Nanobody design against a LytTR family regulator from Emticicia

The target is a LytTR family transcriptional regulator from Emticicia, possibly a single domain of the full protein. The site is made mainly of a loop near its N-terminus and one face of a nearby helix. All structures and binding outcomes here are computed predictions, and none comes from an experiment.

Target sequence: MKTPIPNVHFPMIESGRIQIRGDRGKIKLPIKNILFLESEINYTIIYTTDGKKYLSAYTLGIYETLLTSKAEFVRTHRDTLVNMNHAETVEMHEDRRGMIKLNTGKQIQVSRRKIRMVIERNNELMRA

Starting nanobody (VHH): QVKLEESGGGLVQAGRSLRLSCAASEHLSSFYFMGWFRQAPGKERESVAVISGSGGDTSYADSVKGRFTISRDNAKKTLYLQMNSLKPEDTAVYYCAAAEKRRPDTISWGQGTQVTVSS

Folding the sequences together gives this model.
């Protein structure tokens, strides 16, 4: 249950990049290149636009707190944080569940509680 | 659950120094890490400096390396940020943050303290 990497190399944000500790050491990722983040038990998987993924010992909640000061990142589901800059379409289905299609073709489920907020955020980004 | 209270901000001339303090309501050993973040007007919040819960490891933003020093006093439950050679670009609200070992999915934030550096 505890993280395997205690306290060292907390994710640092500077100049549009996030520094994380990966399995290959410290890595600086441009935040704009993050597609979405996914919770796996005690880990977060960070998916990037170049098709790579990075494991972090910090929880999705830590990443949400660090990243959602930007309008672009939205918690769409308990397990998922999405960079809406990569959203191509957002659909609401009957019974108000939703789906985001990313520019990569990846489809992300959106919970019923979140779909209205996700649509609003997508509309805000389209206007900019 | 943890309460964090920043102090030490203010208006200073460029080239001068300030020391920020952050008093925690818990012993510092209860944290994975503590750190300082800042948010300038119209900009995203960014990391400034982080120190491990053990106190042995530190990390700094590139923009502050060599000028800022993070430290702590376990007996006083206090985190410090010594800011030397201040520049107008350092103007921001500075926040103390901590991640508790028993609440690993959240970060606790202080209320913030304004630092304004005039040329």

Residues are numbered sequentially along each chain, without an antibody numbering scheme. In the starting model, binder F33, F37 and V50 gather around target F10, binder S47 pairs its backbone with target I13, and binder I107 lies against target F10, I62, T65 and L66. Each mutant is built from, and compared with, the current lead, which at first is this design.

Following V to L at position 50, in CDR2, the binder is predicted to bind far less tightly. Binder V50 rests against target F10 and M12, and with leucine the model finds no reliable placement for the nanobody. Both side chains are hydrophobic, so the likely problem is size or shape.

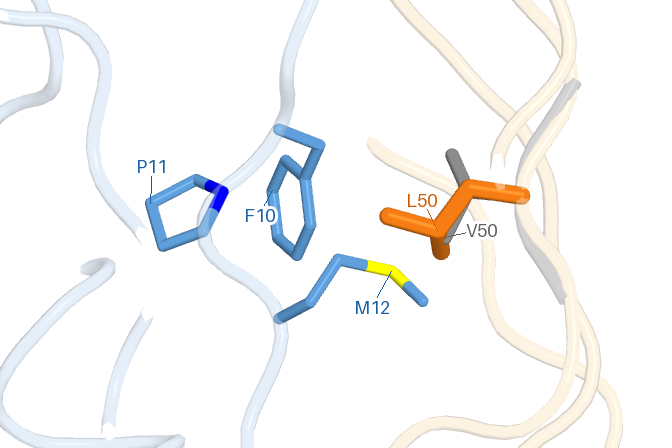
V to L at position 50, overlaid on the earlier pose, with the old side chain gray, the new one orange, and target F10, P11 and M12 blue. The close-ups each come from a single predicted structure, whose polar contacts are dashed; the discussion ignores those that don't recur across predictions.

In the modelled complex, the mutant with A to M at position 99, in CDR3, binds far less favorably than the current lead. The alanine only grazes target I62, and the mutant's binding position is uncertain. There may be too little room here for a long side chain.

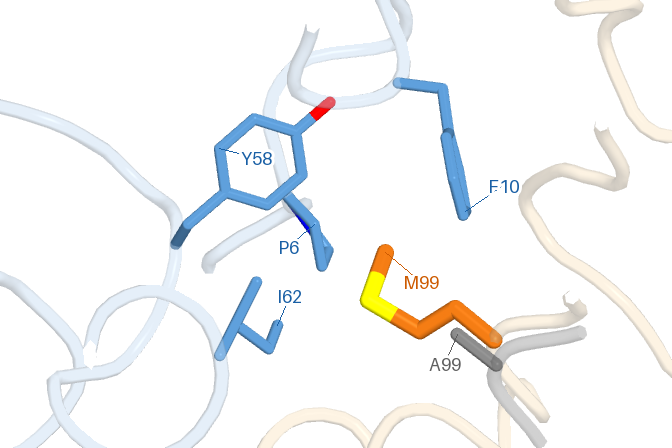
A to M at position 99, with target P6, F10, Y58 and I62.

The swap of G to L at position 53, in CDR2, is expected to leave the binder better able to bind, and this mutant becomes the current lead. Neither residue holds a consistent contact with the target. Elsewhere, binder E46 meets target E14 and binder K65 approaches target K26, but both pairs are like charges, so the contacts do not explain the gain.

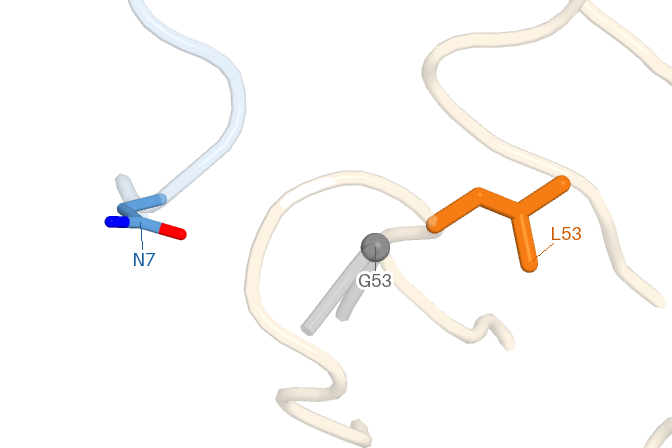
G to L at position 53, with target N7.

With F to L at position 33 and I to N at position 107, the binder is predicted to underperform the current lead by a wide margin. In the lead, CDR1 residue F33 touches target Y58, while CDR3 residue I107 covers target I62, T65 and L66. The mutant cannot be placed with confidence. Losing either the aromatic ring or the hydrophobic cover on the helix could be responsible.

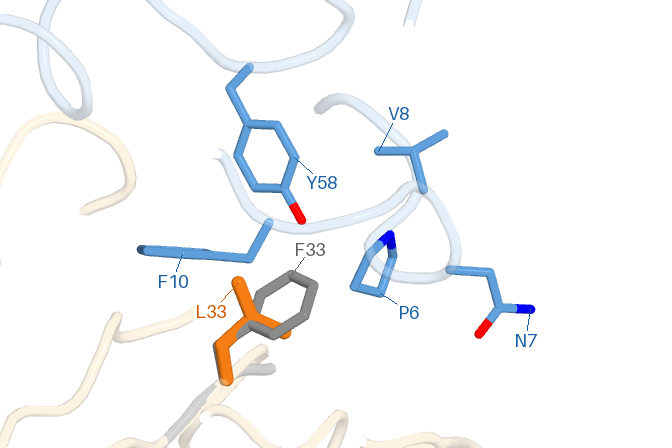
F to L at position 33, overlaid on the earlier pose, with target V8, F10 and Y58.

Following M to L at position 34 and D to N at position 105, the binder is predicted to bind more tightly, and both swaps are carried forward. Position 34, in CDR1, makes no lasting target contact either way. In CDR3, N105 keeps the aspartate's hydrogen bond to target T59 and now leans on T59 instead of G61, so that bond does not appear to need a charge. Binder Y32, D57 and I107 gain contacts with target I5, H9 and F10 respectively, while binder F37 leaves target F10 and binder E46 leaves the like-charged target E14. Neither swap can be credited alone.

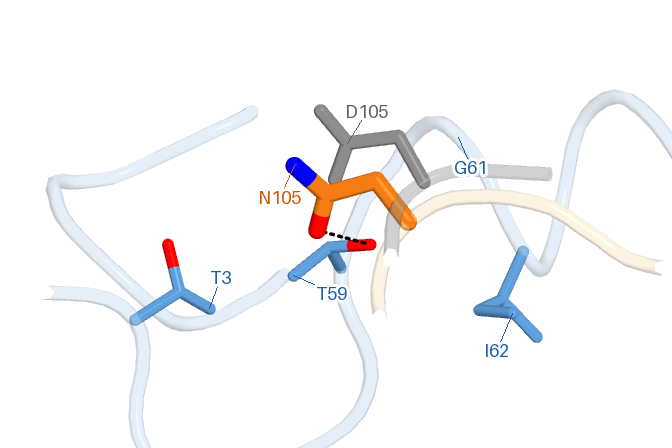
D to N at position 105, with target T3, T59, G61 and I62.

In simulations, the mutant with F to D at position 33 and D to I at position 57 binds far less favorably than the current lead. Binder D33 still touches target F10 and adds hydrogen bonds to its backbone and to target Y58. In CDR2, I57 gives up a hydrogen bond to target H9, and the whole nanobody shifts. The new bonds may not repay the cost of burying a charge beside a hydrophobic ring.

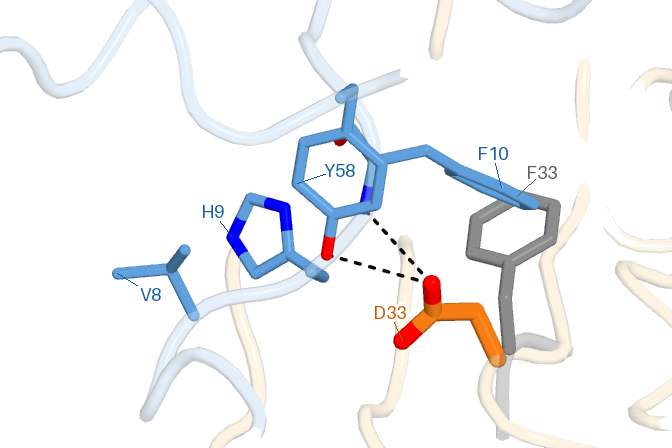
F to D at position 33, with target V8, H9, F10 and Y58.

Pairing F to D at position 33 with S to G at position 52 is expected to leave the binder less able to bind. Binder D33 makes the same new hydrogen bonds, while glycine in CDR2 removes the bond from S52 to the backbone of target F10. Binder R45 also loses its bond to the backbone of target T65. Both mutants with D33 fall behind, which suggests the ring is preferred, though each carries a second swap.

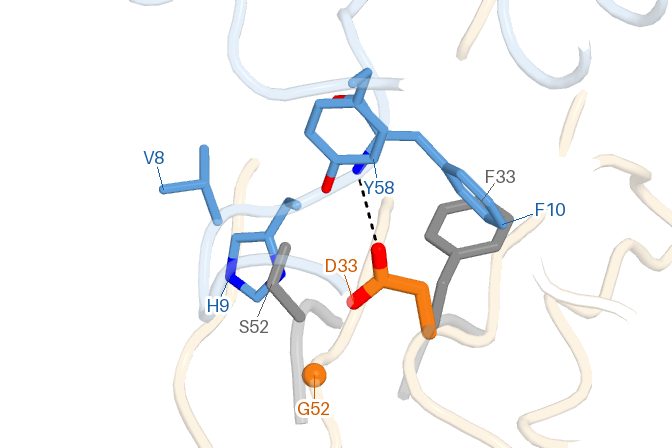
F to D at position 33 and S to G at position 52, with target H9, F10 and Y58.

With S to Y at position 54 and P to V at position 104, the binder performs about like the current lead in the prediction, and neither swap is kept. In CDR2, Y54 trades a hydrogen bond to the backbone of target P6 for packing along I5, P6 and N7. In CDR3, V104 touches target T3 just as proline does. The gains and losses may simply balance.

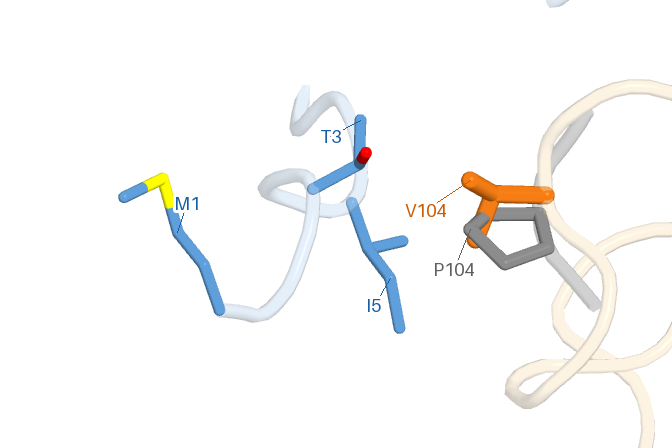
P to V at position 104, with target M1, T3 and I5.

Following S to W at position 52 and N to T at position 105, predicted binding is far weaker. In the lead, binder S52 bonds to the backbone of target F10 and binder N105 to target T59, whereas the mutant has no dependable docked position. Tryptophan may be too bulky beside the target loop, and threonine may not reach as asparagine does.

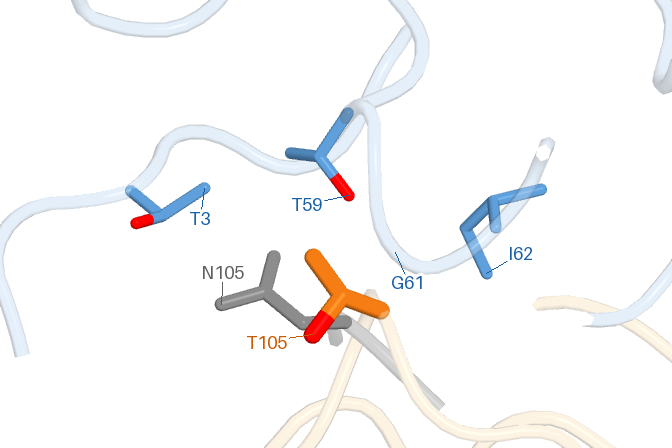
N to T at position 105, overlaid on the earlier pose, with target T59, G61 and I62.

In the modelled complex, the mutant with G to S at position 56 and I to D at position 107 binds far less favorably. No clear binding arrangement emerges. Binder G56, in CDR2, has no regular target partner, but I107 sits among target F10, I62, T65 and L66. A charge in that largely hydrophobic patch is the likelier cause, although the pair does not isolate it.

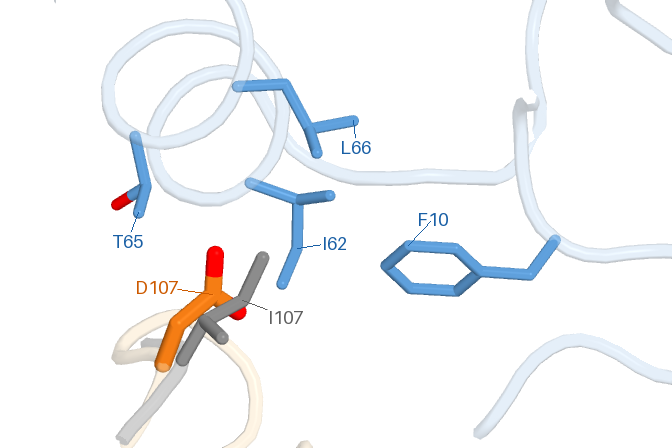
I to D at position 107, overlaid on the earlier pose, with target F10, I62, T65 and L66.

The swaps S to A at position 52 and N to M at position 105 are expected to leave the binder much less able to bind. They remove the hydrogen bonds to the target's F10 backbone and to T59. Binder M105 settles on target I62 instead, and the nanobody moves, losing contacts with target T3, I5 and H9. The added hydrophobic packing apparently does not make up for these losses.

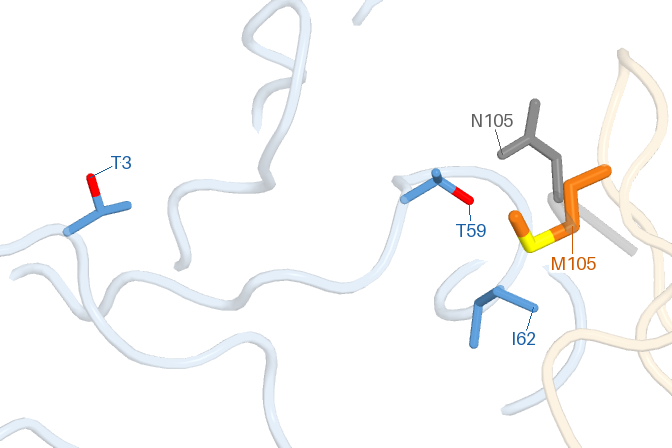
N to M at position 105, with target T3, T59 and I62.

With S to G at position 52 and G to S at position 55, the binder falls far short of the current lead in the prediction. Glycine lacks the hydroxyl that binder S52 offers to the backbone of target F10, and binder G55 only brushes target N7 in the lead. The model cannot settle on a complex. Moving a glycine within CDR2 may also change the shape of that loop.

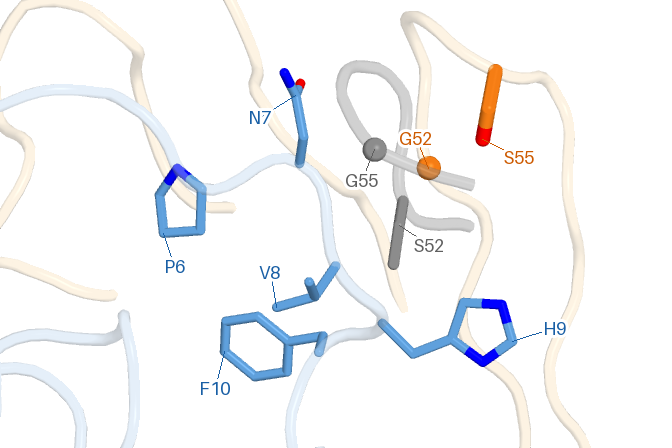
S to G at position 52 and G to S at position 55, overlaid on the earlier pose, with target P6 through F10.

Following Y to I at position 32 and P to M at position 104, the binder is predicted to bind more tightly, and this mutant becomes the current lead. In CDR1, I32 gives up the tyrosine's contact with target I5. Position 104 moves from target T3 to T59, where methionine packs and makes a backbone hydrogen bond. Binder F33 gains target I62 and binder F37 regains target F10, as I107 lets go of F10. A closer fit around the start of the target helix may explain the gain, but the share of each swap is unknown.

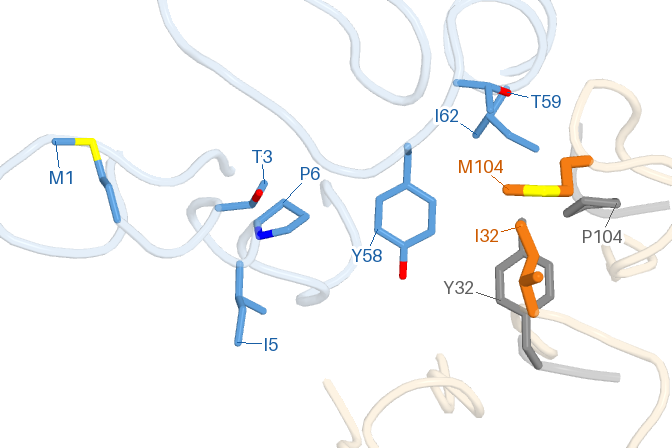
Y to I at position 32 and P to M at position 104, with target T3, I5, T59 and I62.

In simulations, the mutant with I to L at position 107 binds far less favorably than the current lead. Leucine touches the same target residues, I62, T65 and L66, so the contacts do not account for the drop. Isoleucine branches closer to the backbone, and that shape may suit the helix surface or support CDR3 better.

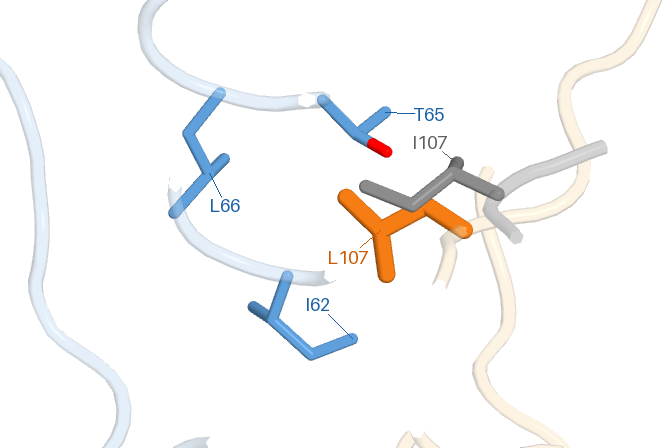
I to L at position 107, with target I62, T65 and L66.

The swap of S to K at position 59, in CDR2, is expected to leave the binder far less able to bind. The serine sits against target M12, while lysine reaches to target H9 and brings its positive charge near target K26. Repulsion and the lost M12 contact are both plausible causes.

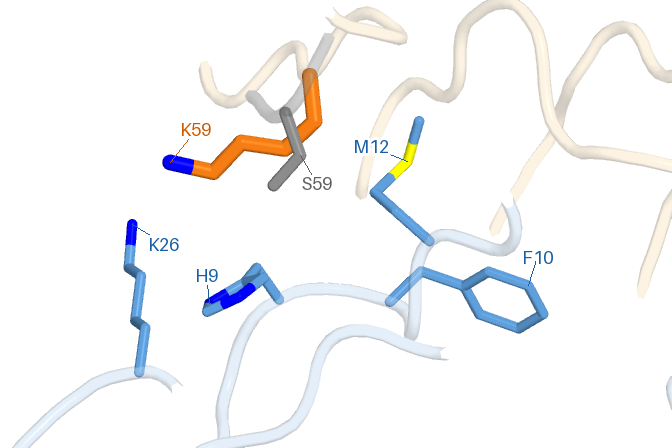
S to K at position 59, with target H9, F10, M12 and K26.

With S to M at position 52 and I to Q at position 107, the binder is predicted to underperform the current lead badly. Its position on the target becomes uncertain. Binder S52 only skims target V8 and Y58 in this lead, but methionine could crowd that space, and glutamine puts a polar amide where I107 meets the target helix.

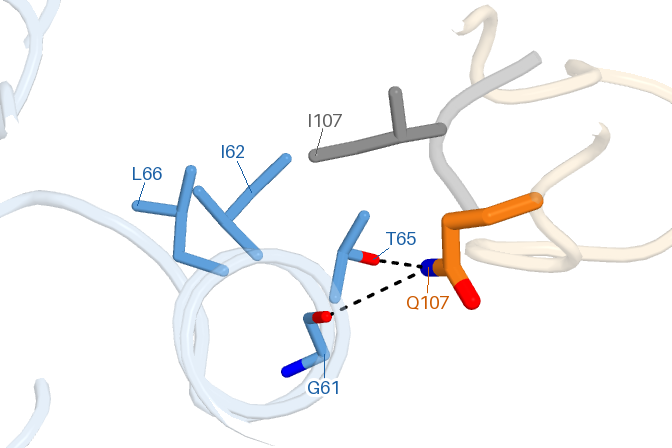
I to Q at position 107, with target G61, I62, T65 and L66.

Following I to S at position 107, the binder is predicted to bind far less tightly. No trustworthy complex forms in the model, and here the swap stands alone. A small polar serine probably cannot replace the hydrophobic surface that isoleucine lays over target I62, T65 and L66.

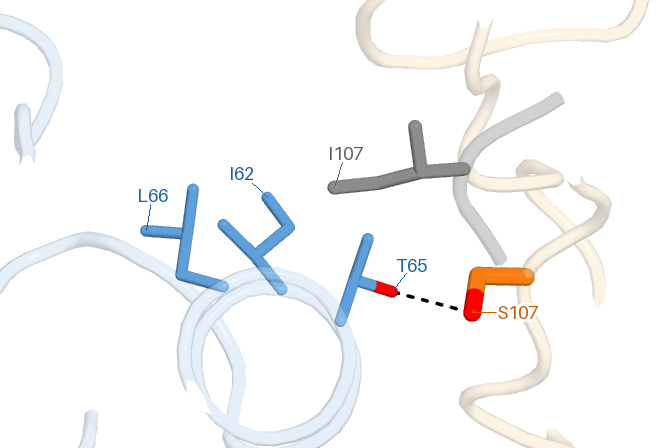
I to S at position 107, with target I62, T65 and L66.

In the modelled complex, the mutant with S to N at position 54 binds about as favorably as the current lead, and the swap is not kept. Neither residue engages the target consistently in this background, which fits a tolerant position at the edge of the interface.

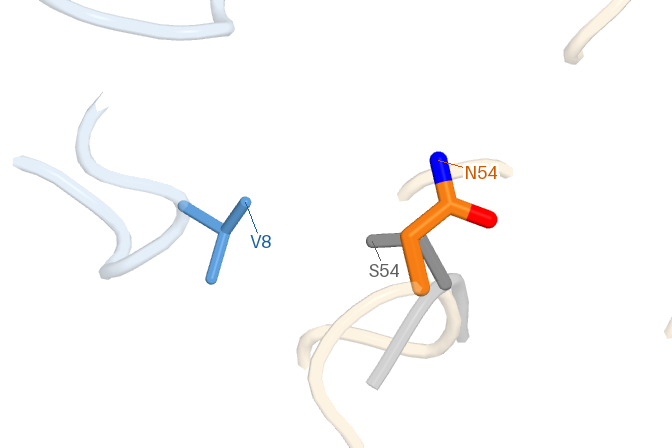
S to N at position 54, with target V8.

The best design overall carries Y to I at position 32, M to L at position 34, G to L at position 53, P to M at position 104 and D to N at position 105. It is predicted to bind far better than the starting nanobody, and its interface is modelled with confidence.

Final sequence: QVKLEESGGGLVQAGRSLRLSCAASEHLSSFIFLGWFRQAPGKERESVAVISLSGGDTSYADSVKGRFTISRDNAKKTLYLQMNSLKPEDTAVYYCAAAEKRRMNTISWGQGTQVTVSS

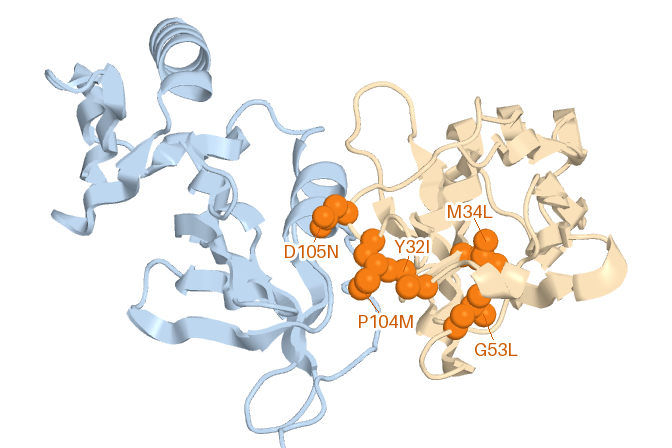
The whole final complex, with the target pale blue, the binder pale orange, and side chains that differ from the start as orange spheres.

The predictions favor a binder that covers two hydrophobic areas with closely fitting side chains. On the helix, target I62, T65 and L66 call for isoleucine at binder position 107, with W109 alongside on T65. Every replacement tried at 107 appears in a far poorer mutant, even leucine. Around target F10 and M12, the favored set is aromatic F33 and F37, compact V50 and small S59. Framework residues, never varied here, add polar links: binder S47 to target I13, D62 and S63 to target E14, and salt bridges from E44 and D62 to target K70 and K28 respectively.

Next to target T59, the predictions favor M104 and a hydrogen-bonding N105, though each arrives with a partner swap, and L53 helps for reasons the contacts leave open. They disfavor extra bulk at positions 50 and 99, lysine at 59 and polar residues at 107. On the weaker evidence of paired swaps, they also favor keeping serine at 52 and avoiding aspartate at 33, even though it adds hydrogen bonds.